Mutating a minibinder against the ribosomal silencing factor RsfS

Target, RsfS from Amylolactobacillus: MNSKDLLKLIVGAVDEKHGEEIIVYDMRGISILSDYVVITNGNSNRQAHAITENVSEKLKEVNYYDFNIEGNKDSNWLLIDAKEVLVNVFTDEAREFYGLEKLWSDAKEIPVAELVD

Starting binder, 93 residues: DEEEDEEELPEALRKMNAEEILEYFKEQVYEEVGDDNEEEVDEFLESYGPNLEDIFEEAEETKNESLFRIIVILMEQFQDQMSYVIQKKKAKR

Predicted structure:
Amino acid sequence: MNSKDLLKLIVGAVDEKHGEEIIVYDMRGISILSDYVVITNGNSNRQAHAITENVSEKLKEVNYYDFNIEGNKDSNWLLIDAKEVLVNVFTDEAREFYGLEKLWSDAKEIPVAELVD
Amino acid sequence: DEEEDEEELPEALRKMNAEEILEYFKEQVYEEVGDDNEEEVDEFLESYGPNLEDIFEEAEETKNESLFRIIVILMEQFQDQMSYVIQKKKAKR
Repeated sequence: MNSKDLLKLIVGAVDEKHGEEIIVYDMRGISILSDYVVITNGNSNRQAHAITENVSEKLKEVNYYDFNIEGNKDSNWLLIDAKEVLVNVFTDEAREFYGLEKLWSDAKEIPVAELVD
Repeated sequence: DEEEDEEELPEALRKMNAEEILEYFKEQVYEEVGDDNEEEVDEFLESYGPNLEDIFEEAEETKNESLFRIIVILMEQFQDQMSYVIQKKKAKR
């Protein structure tokens, strides 16, 4: 599975659980550690965890196990390190507090509409 | 005490306060990009430094293992990005 296919799977899983304000940064050509960074939020710790769990489940369904999750049910920031795709799932308040999007201002965004097709 | 256990980066970070974590982060980036580029790194960090300090302070205050591990991942990503951005700017000159 190439990194773009992995990205589409992940974004689909996020969208299925109603992840809000999904942003995808194209890191190719500005980083060798990851090809894509995904940022989204839920409206609560519970929803953020549900989004993260669904991503995990979808990856396992296609026999992709090369990922680690940081965070738990009580976290307001969960991270899924799927190697070529790095996924950040916040609560809406944590997303604003940490301001993580500023770190990737040099990256181009990929429109989510391109990833659901 | 047979052999020195491998030093884990999250363990070292837990012993630091937020200011020490920020300084450690800056030093790692300076080593990656070279001392000649310190001003470029500092300029970038003027914009994002307060957000990084908030992340580091929360980790320090809560002793949240997951947040320390996230910090490690962010530091690695940032080092990689700064190296690339600086080399790209030099190529344009």

The site combines the target's hydrophobic Trp77, Leu79, Tyr98, Leu100, Leu103 and Trp104 with polar Ser31, Ser34 and Glu70. The binder meets it mainly through helices 5 and 6. Every structure and every gain, loss or tie here is computed, not measured. Each candidate is made from and compared with the template, the best design so far.

Would I regret ordering Asn51Ile + Ile55Thr + Tyr84His?

Result: Probably; predicted binding is far worse, and no reliable complex emerges. In the template, Asn51 hydrogen-bonds to the target's Tyr98 backbone, Ile55 rests against target Trp77 and Tyr98, and Tyr84 against target Gly29 and Ile30. Isoleucine cannot make that side-chain bond, and threonine offers less hydrophobic surface.

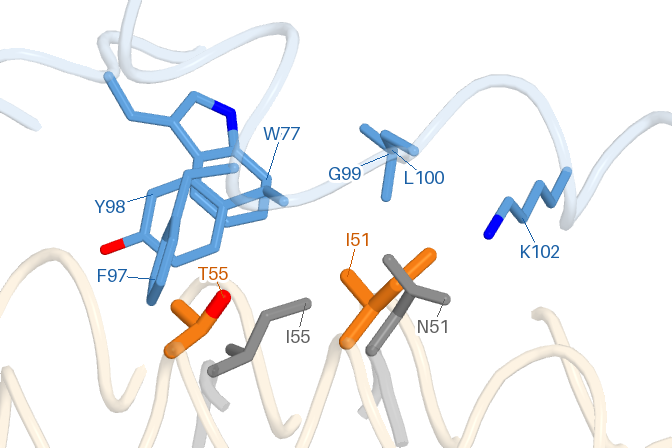
Asn51Ile + Ile55Thr overlaid on the template near target Trp77 and Tyr98, with old side chains gray, new ones orange and target residues blue. Dashes in these pictures mark polar contacts in a single prediction; a bond that most other predictions lack is treated as absent in the text.

What happens to affinity with Phe25Leu + Tyr48Lys + Asp80Tyr?

Result: Predicted affinity falls sharply, and the binder's placement becomes uncertain. The template's Tyr48 touches target Lys102 and Leu103, so a lysine there may be repelled. Its Asp80 hydrogen-bonds to target Ser31 and the Ile32 backbone, while its Phe25 has no lasting target contact.

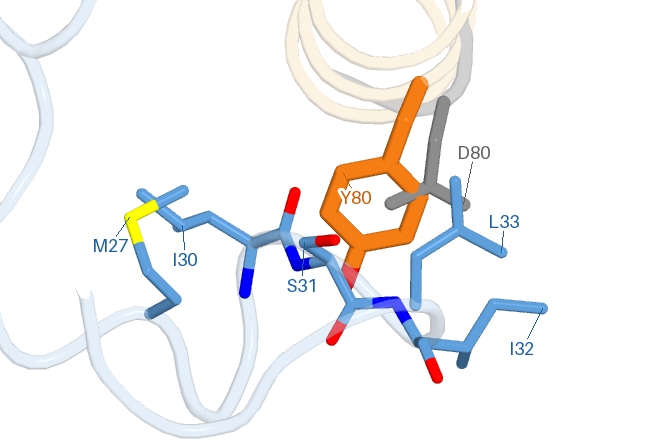
Asp80Tyr overlaid near target Ser31, Ile32 and Leu33.

Does Ser66Arg + Leu67Ile + Ile70Glu enhance affinity?

Result: No, computed affinity is greatly diminished, with no dependable binding mode. The template's Ser66 meets target Glu70, its Leu67 meets target Trp77, and its Ile70 meets both. The new glutamate may be repelled by the target's own.

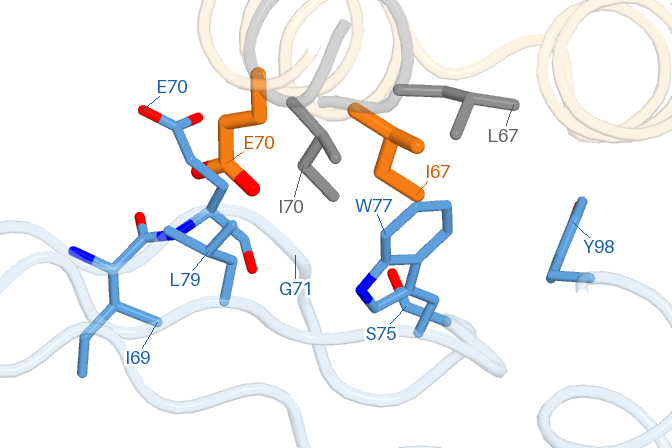
Leu67Ile + Ile70Glu overlaid near target Glu70, Trp77 and Leu79.

Would binding suffer with Asp54Pro + Asn64Gly + Gln77Ser?

Result: No, it is predicted to improve, and this becomes the template. Binder Pro54 keeps aspartate's contact with target Phe97 and adds Tyr98, plausibly because a nonpolar ring suits aromatics. Binder position 77 switches its hydrogen bond from target Ser34 to Trp104, and Gly64 only grazes the target. The whole binder shifts too, so no single mutation can take the credit.

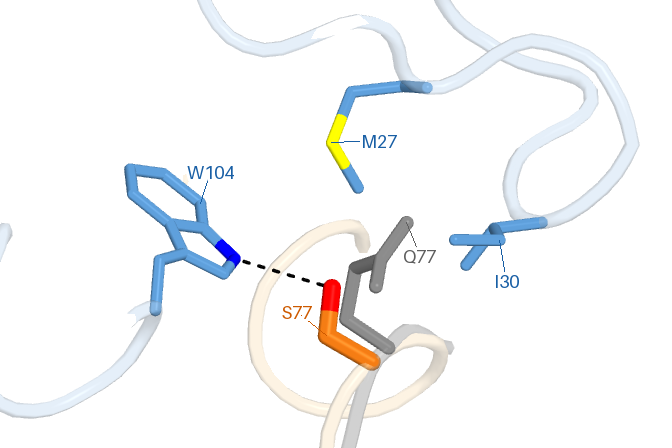
Gln77Ser near target Met27 and Trp104, with the old binder overlaid on the new.

Is Tyr48Phe + Glu61Pro + Glu76Lys a poorer binder than the template?

Result: Yes, far poorer in the prediction, which cannot place it reliably. The template's Glu61 forms a salt bridge with target Lys73, its Glu76 hydrogen-bonds to target Ser31, and its Tyr48 touches target Leu103. Both acids go, and proline may also distort helix 5.

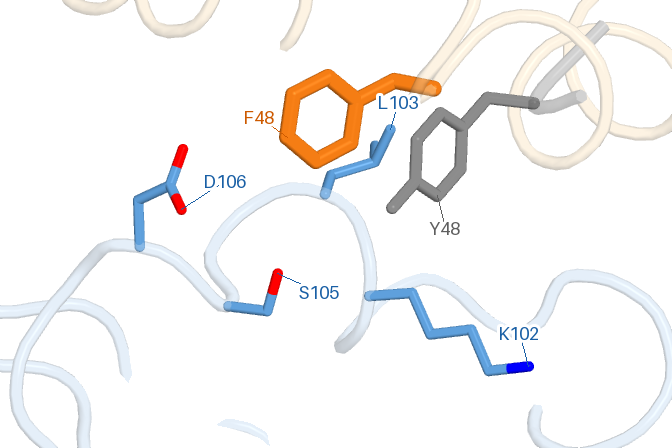
Tyr48Phe near target Lys102 and Leu103.

Would I regret ordering Glu61Lys + Ile70Gln?

Result: No, predicted binding improves, and both mutations are kept. Binder position 70 gives up target Leu79 and Trp104, retains Leu86 and gains a hydrogen bond to Asn88, suggesting that a neutral amide suits this spot. Binder Lys61 has no steady partner, so the bridge to target Lys73 appears dispensable.

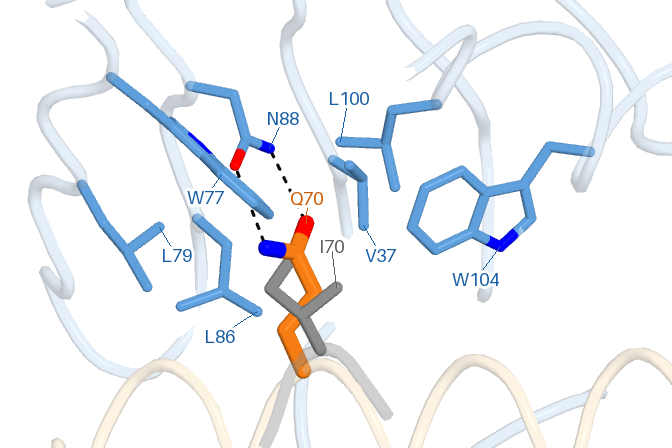
Ile70Gln near target Leu86 and Asn88.

How does affinity respond to Glu58Trp + Phe78Glu?

Result: Modelled affinity drops steeply, leaving no trustworthy complex. The template's Glu58 touches target Trp77 and hydrogen-bonds to Tyr98, where tryptophan may be too bulky. Its Phe78 lies against target Leu103, probably a poor neighbour for a charge.

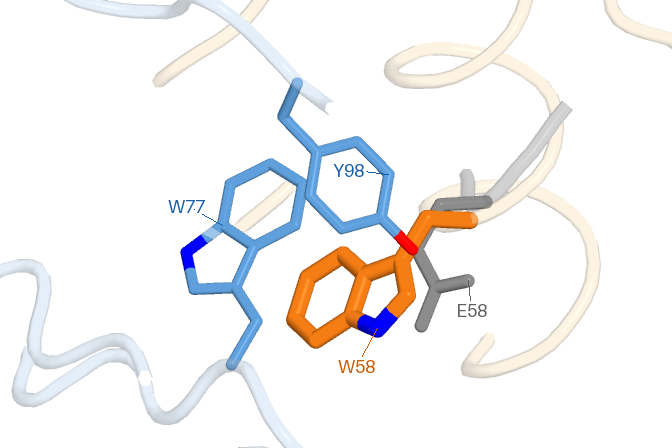
Glu58Trp near target Trp77 and Tyr98.

Does Ile55Val + Gly64Asp + Leu67Tyr bind more tightly than the template?

Result: No, predicted affinity is much lower. The binder shifts, its position 55 leaving target Trp77 for Tyr98 and Leu100. Binder Asp64 meets target Asn72, while binder Tyr67 keeps target Trp77 but loses the backbone hydrogen bond to Glu70. Larger residues at 64 and 67 may unseat the start of helix 6.

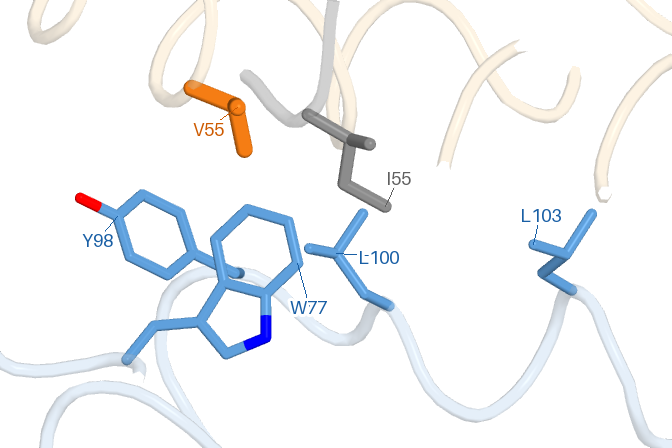
Ile55Val near target Trp77, Tyr98 and Leu100.

If Tyr48Phe + Ile73Arg were made, would binding suffer?

Result: Yes, severely in the prediction, with no settled placement. The template's Ile73 nestles against target Met27, Ser31 and Leu33, a largely nonpolar patch unlikely to welcome arginine. Removing the hydroxyl of binder Tyr48, which touches target Leu103, may also contribute.

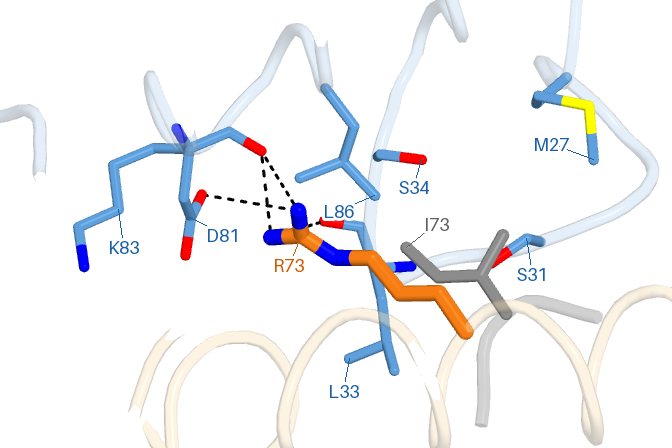
Ile73Arg near target Met27, Ser31 and Leu33.

Is Leu52Met + Ser66Tyr + Gln70Met a weaker binder?

Result: Yes, it is expected to be much weaker, and its position is unresolved. The template's small Ser66 hydrogen-bonds to target Glu70 and Asp81, where tyrosine probably cannot fit. Methionine cannot reproduce binder Gln70's bond to target Asn88, and replacing binder Leu52 may disturb contact with target Leu103.

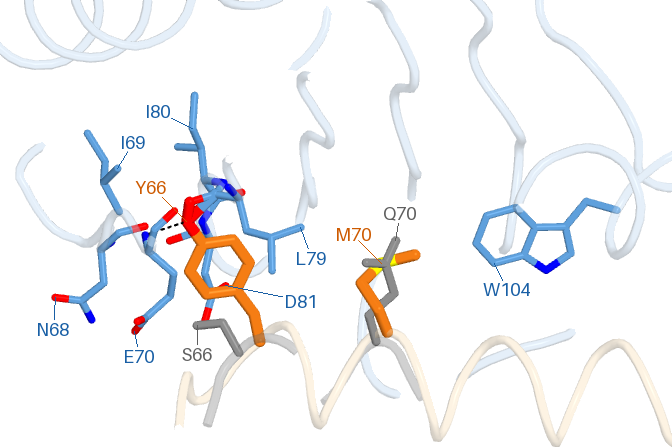
Ser66Tyr + Gln70Met near target Glu70, Leu79 and Asp81.

Is Leu74Arg + Gln81Phe an order I would regret?

Result: Probably; computed binding is far worse, without a credible complex. The template's Leu74 sits against target Leu103 and Trp104, where arginine would likely bury a charge. Replacing binder Gln81, which touches target Asp106, has no separable effect.

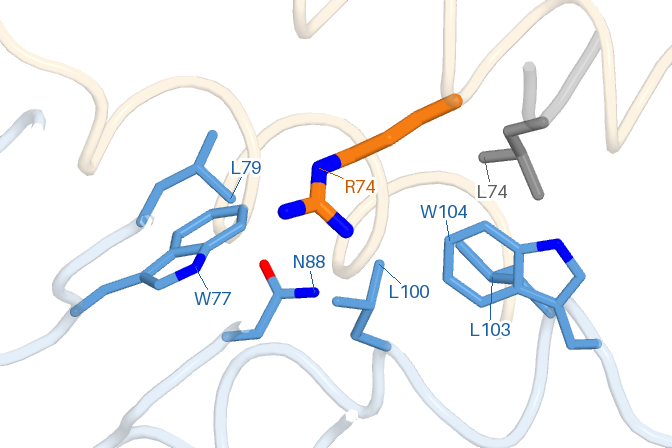
Leu74Arg overlaid near target Leu103 and Trp104.

What does Arg69Glu + Leu74His do to affinity?

Result: Predicted affinity falls greatly, and no clear binding mode remains. The template's Arg69 forms a salt bridge with target Asp81 and hydrogen-bonds to Ser34 and the Leu33 and Lys83 backbones. Glutamate may be repelled there, while histidine brings polarity to the target's Leu103 and Trp104.

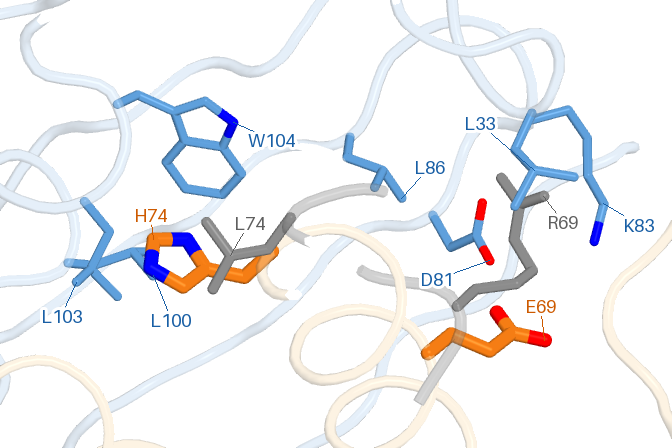
Arg69Glu + Leu74His overlaid near target Asp81, Leu103 and Trp104.

Is affinity enhanced by Glu58His + Gln81Glu?

Result: Yes, computed affinity rises, making this the template. Binder position 81 trades contact with target Asp106 for a salt bridge with Lys108, a plausible source of the gain. Binder His58 stays against target Trp77 without glutamate's bond to Tyr98, and binder Pro50 now reaches target Gly99 and Leu103.

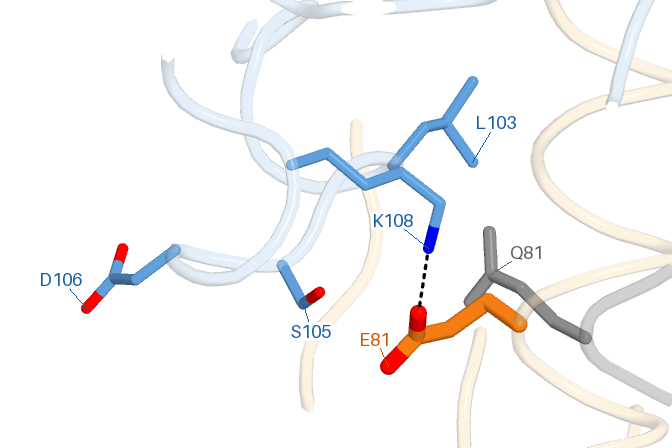
Gln81Glu near target Asp106 and Lys108.

Would Arg69Phe + Leu74Ile hurt binding?

Result: Yes, predicted binding suffers badly. Binder Phe69 touches target Leu33 but loses arginine's salt bridge and hydrogen bonds. Binder Ile74 keeps target Leu100 and Trp104 but loses Leu103, suggesting that shape matters here as well as hydrophobicity.

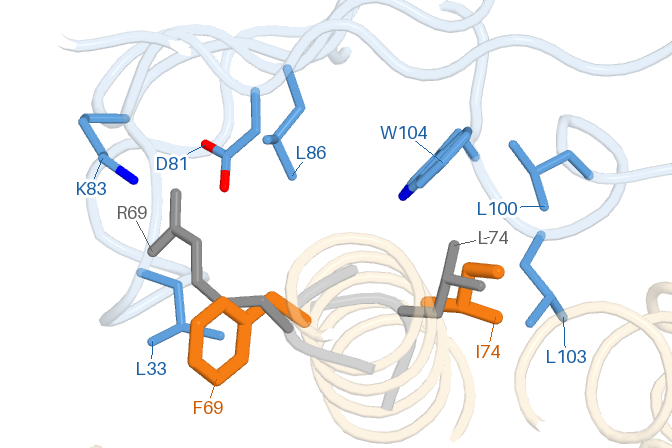
Arg69Phe + Leu74Ile near target Leu33, Asp81 and Leu103.

Is Arg69His + Glu76His a poorer binder?

Result: No, it is modelled as about equivalent, and the template stays. Binder His69 also exchanges arginine's polar bonds for contact with target Leu33, while binder His76 loses the bond to target Ser31 and only brushes Ile30. Those bonds thus seem inessential, pointing to Ile74 or phenylalanine itself as the previous candidate's problem.

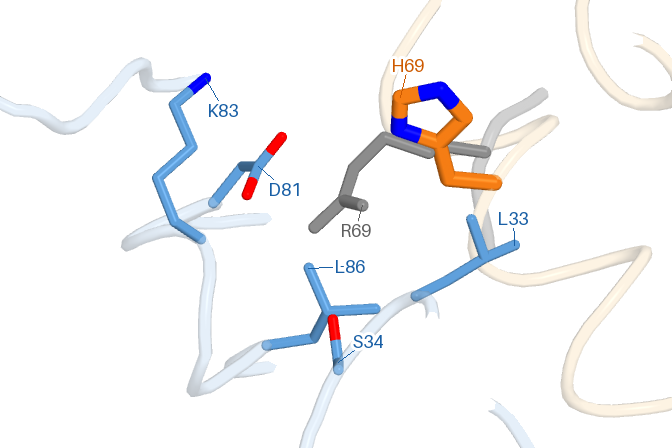
Arg69His near target Leu33, Ser34 and Asp81.

Would I regret ordering Asn17Thr + Ile73Val?

Result: No, predicted binding improves, and both mutations carry forward. Binder Val73 touches target Met27, Leu33 and Leu86 just as isoleucine does, and binder position 17 has no steady target contact either way. The contacts do not explain the gain.

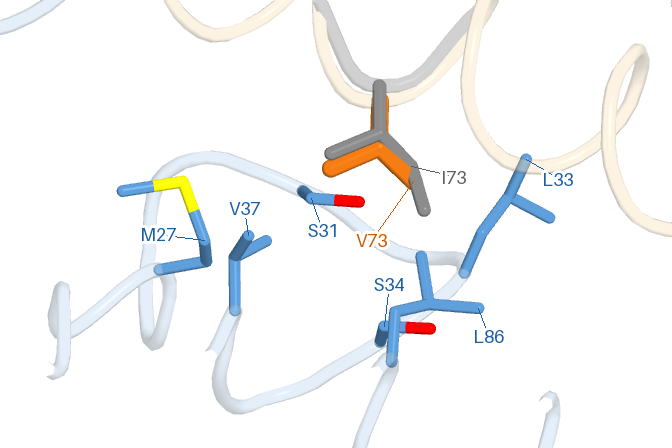
Ile73Val near target Met27, Leu33 and Leu86.

What happens to affinity with Ile55Val + Asp80Tyr?

Result: Computed affinity holds about steady, so the template stands. Binder Val55 retains target Trp77 and Tyr98. Binder Tyr80 lies against target Ile30 and Lys108, perhaps offsetting that lysine's lost salt bridges to binder positions 80 and 81. The earlier losses involving these mutations may reflect their companions or a different template.

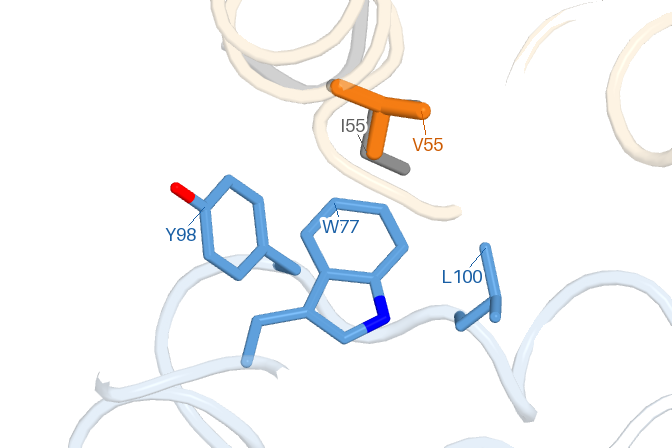
Ile55Val near target Trp77 and Tyr98.

Does Tyr48Leu + Leu74Asp + Glu81Asp enhance affinity?

Result: No, predicted affinity is greatly reduced, and the binder shifts. Its Asp74 hydrogen-bonds to target Ser31 and Trp104 but abandons Leu100 and Leu103. Its Asp81 loses target Ser105 and Lys108 and sits near the like-charged Asp106. Both changes look costly, whereas binder position 48 merely skims target Lys102 before and after.

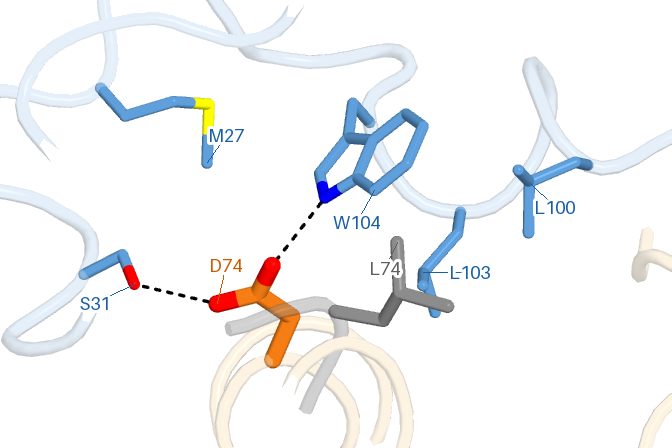
Leu74Asp near target Ser31, Leu103 and Trp104.

Would binding suffer with Phe44Leu + Pro50Val?

Result: Yes, the predicted loss is large. Binder position 44 loses a faint contact with target Lys102, and binder Val50 keeps target Leu103 while swapping Lys102 for Gly99. These small changes explain little; proline may help shape the binder's loop.

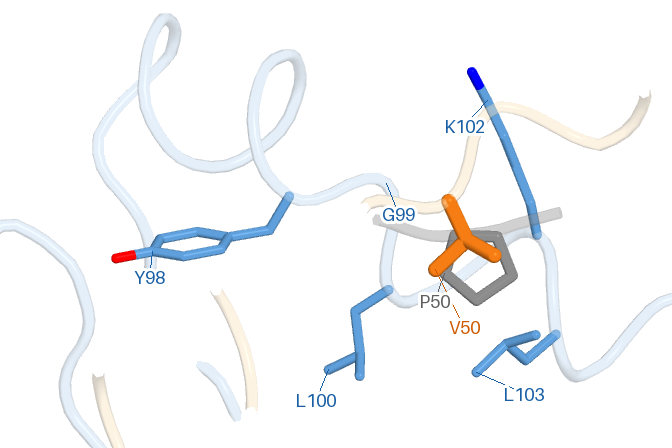
Pro50Val near target Gly99, Lys102 and Leu103.

The best design carries Asn17Thr + Asp54Pro + Glu58His + Glu61Lys + Asn64Gly + Ile70Gln + Ile73Val + Gln77Ser + Gln81Glu. It has a confidently modelled interface and is predicted to bind far better than the start.

Final sequence: DEEEDEEELPEALRKMTAEEILEYFKEQVYEEVGDDNEEEVDEFLESYGPNLEPIFEHAEKTKGESLFRQIVVLMESFQDEMSYVIQKKKAKR

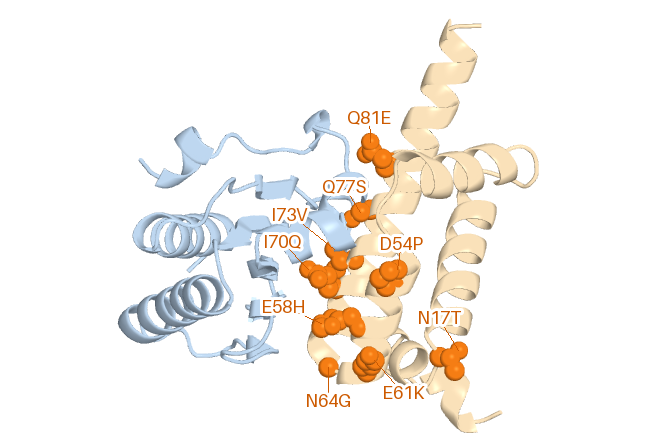
The final complex, target pale blue and binder pale orange, with side chains that differ from the start as orange spheres.

The predictions favor a hydrophobic face on binder helix 6: Val73 against target Met27, Leu33 and Leu86, Leu74 against target Leu100, Leu103 and Trp104, and Phe78 against target Leu103. Alongside it, binder Pro54, Ile55, His58 and Leu67 cover the target's aromatic Trp77, Phe97 and Tyr98, and binder Pro50 meets target Lys102 and Leu103.

They also favor matched polar groups: a small hydroxyl at binder 66 for target Glu70 and Asp81, an amide at 70 for target Asn88, serine at 77 for target Trp104, and glutamate at 81 for target Lys108. Binder positions 55, 69, 76 and 80 tolerate some change. Because mutations always come in groups, what to avoid is an inference: charge at 73, 74 or 78, other replacements for Leu74, bulk at 66, an acid at 69 or 70, and loss of Pro50.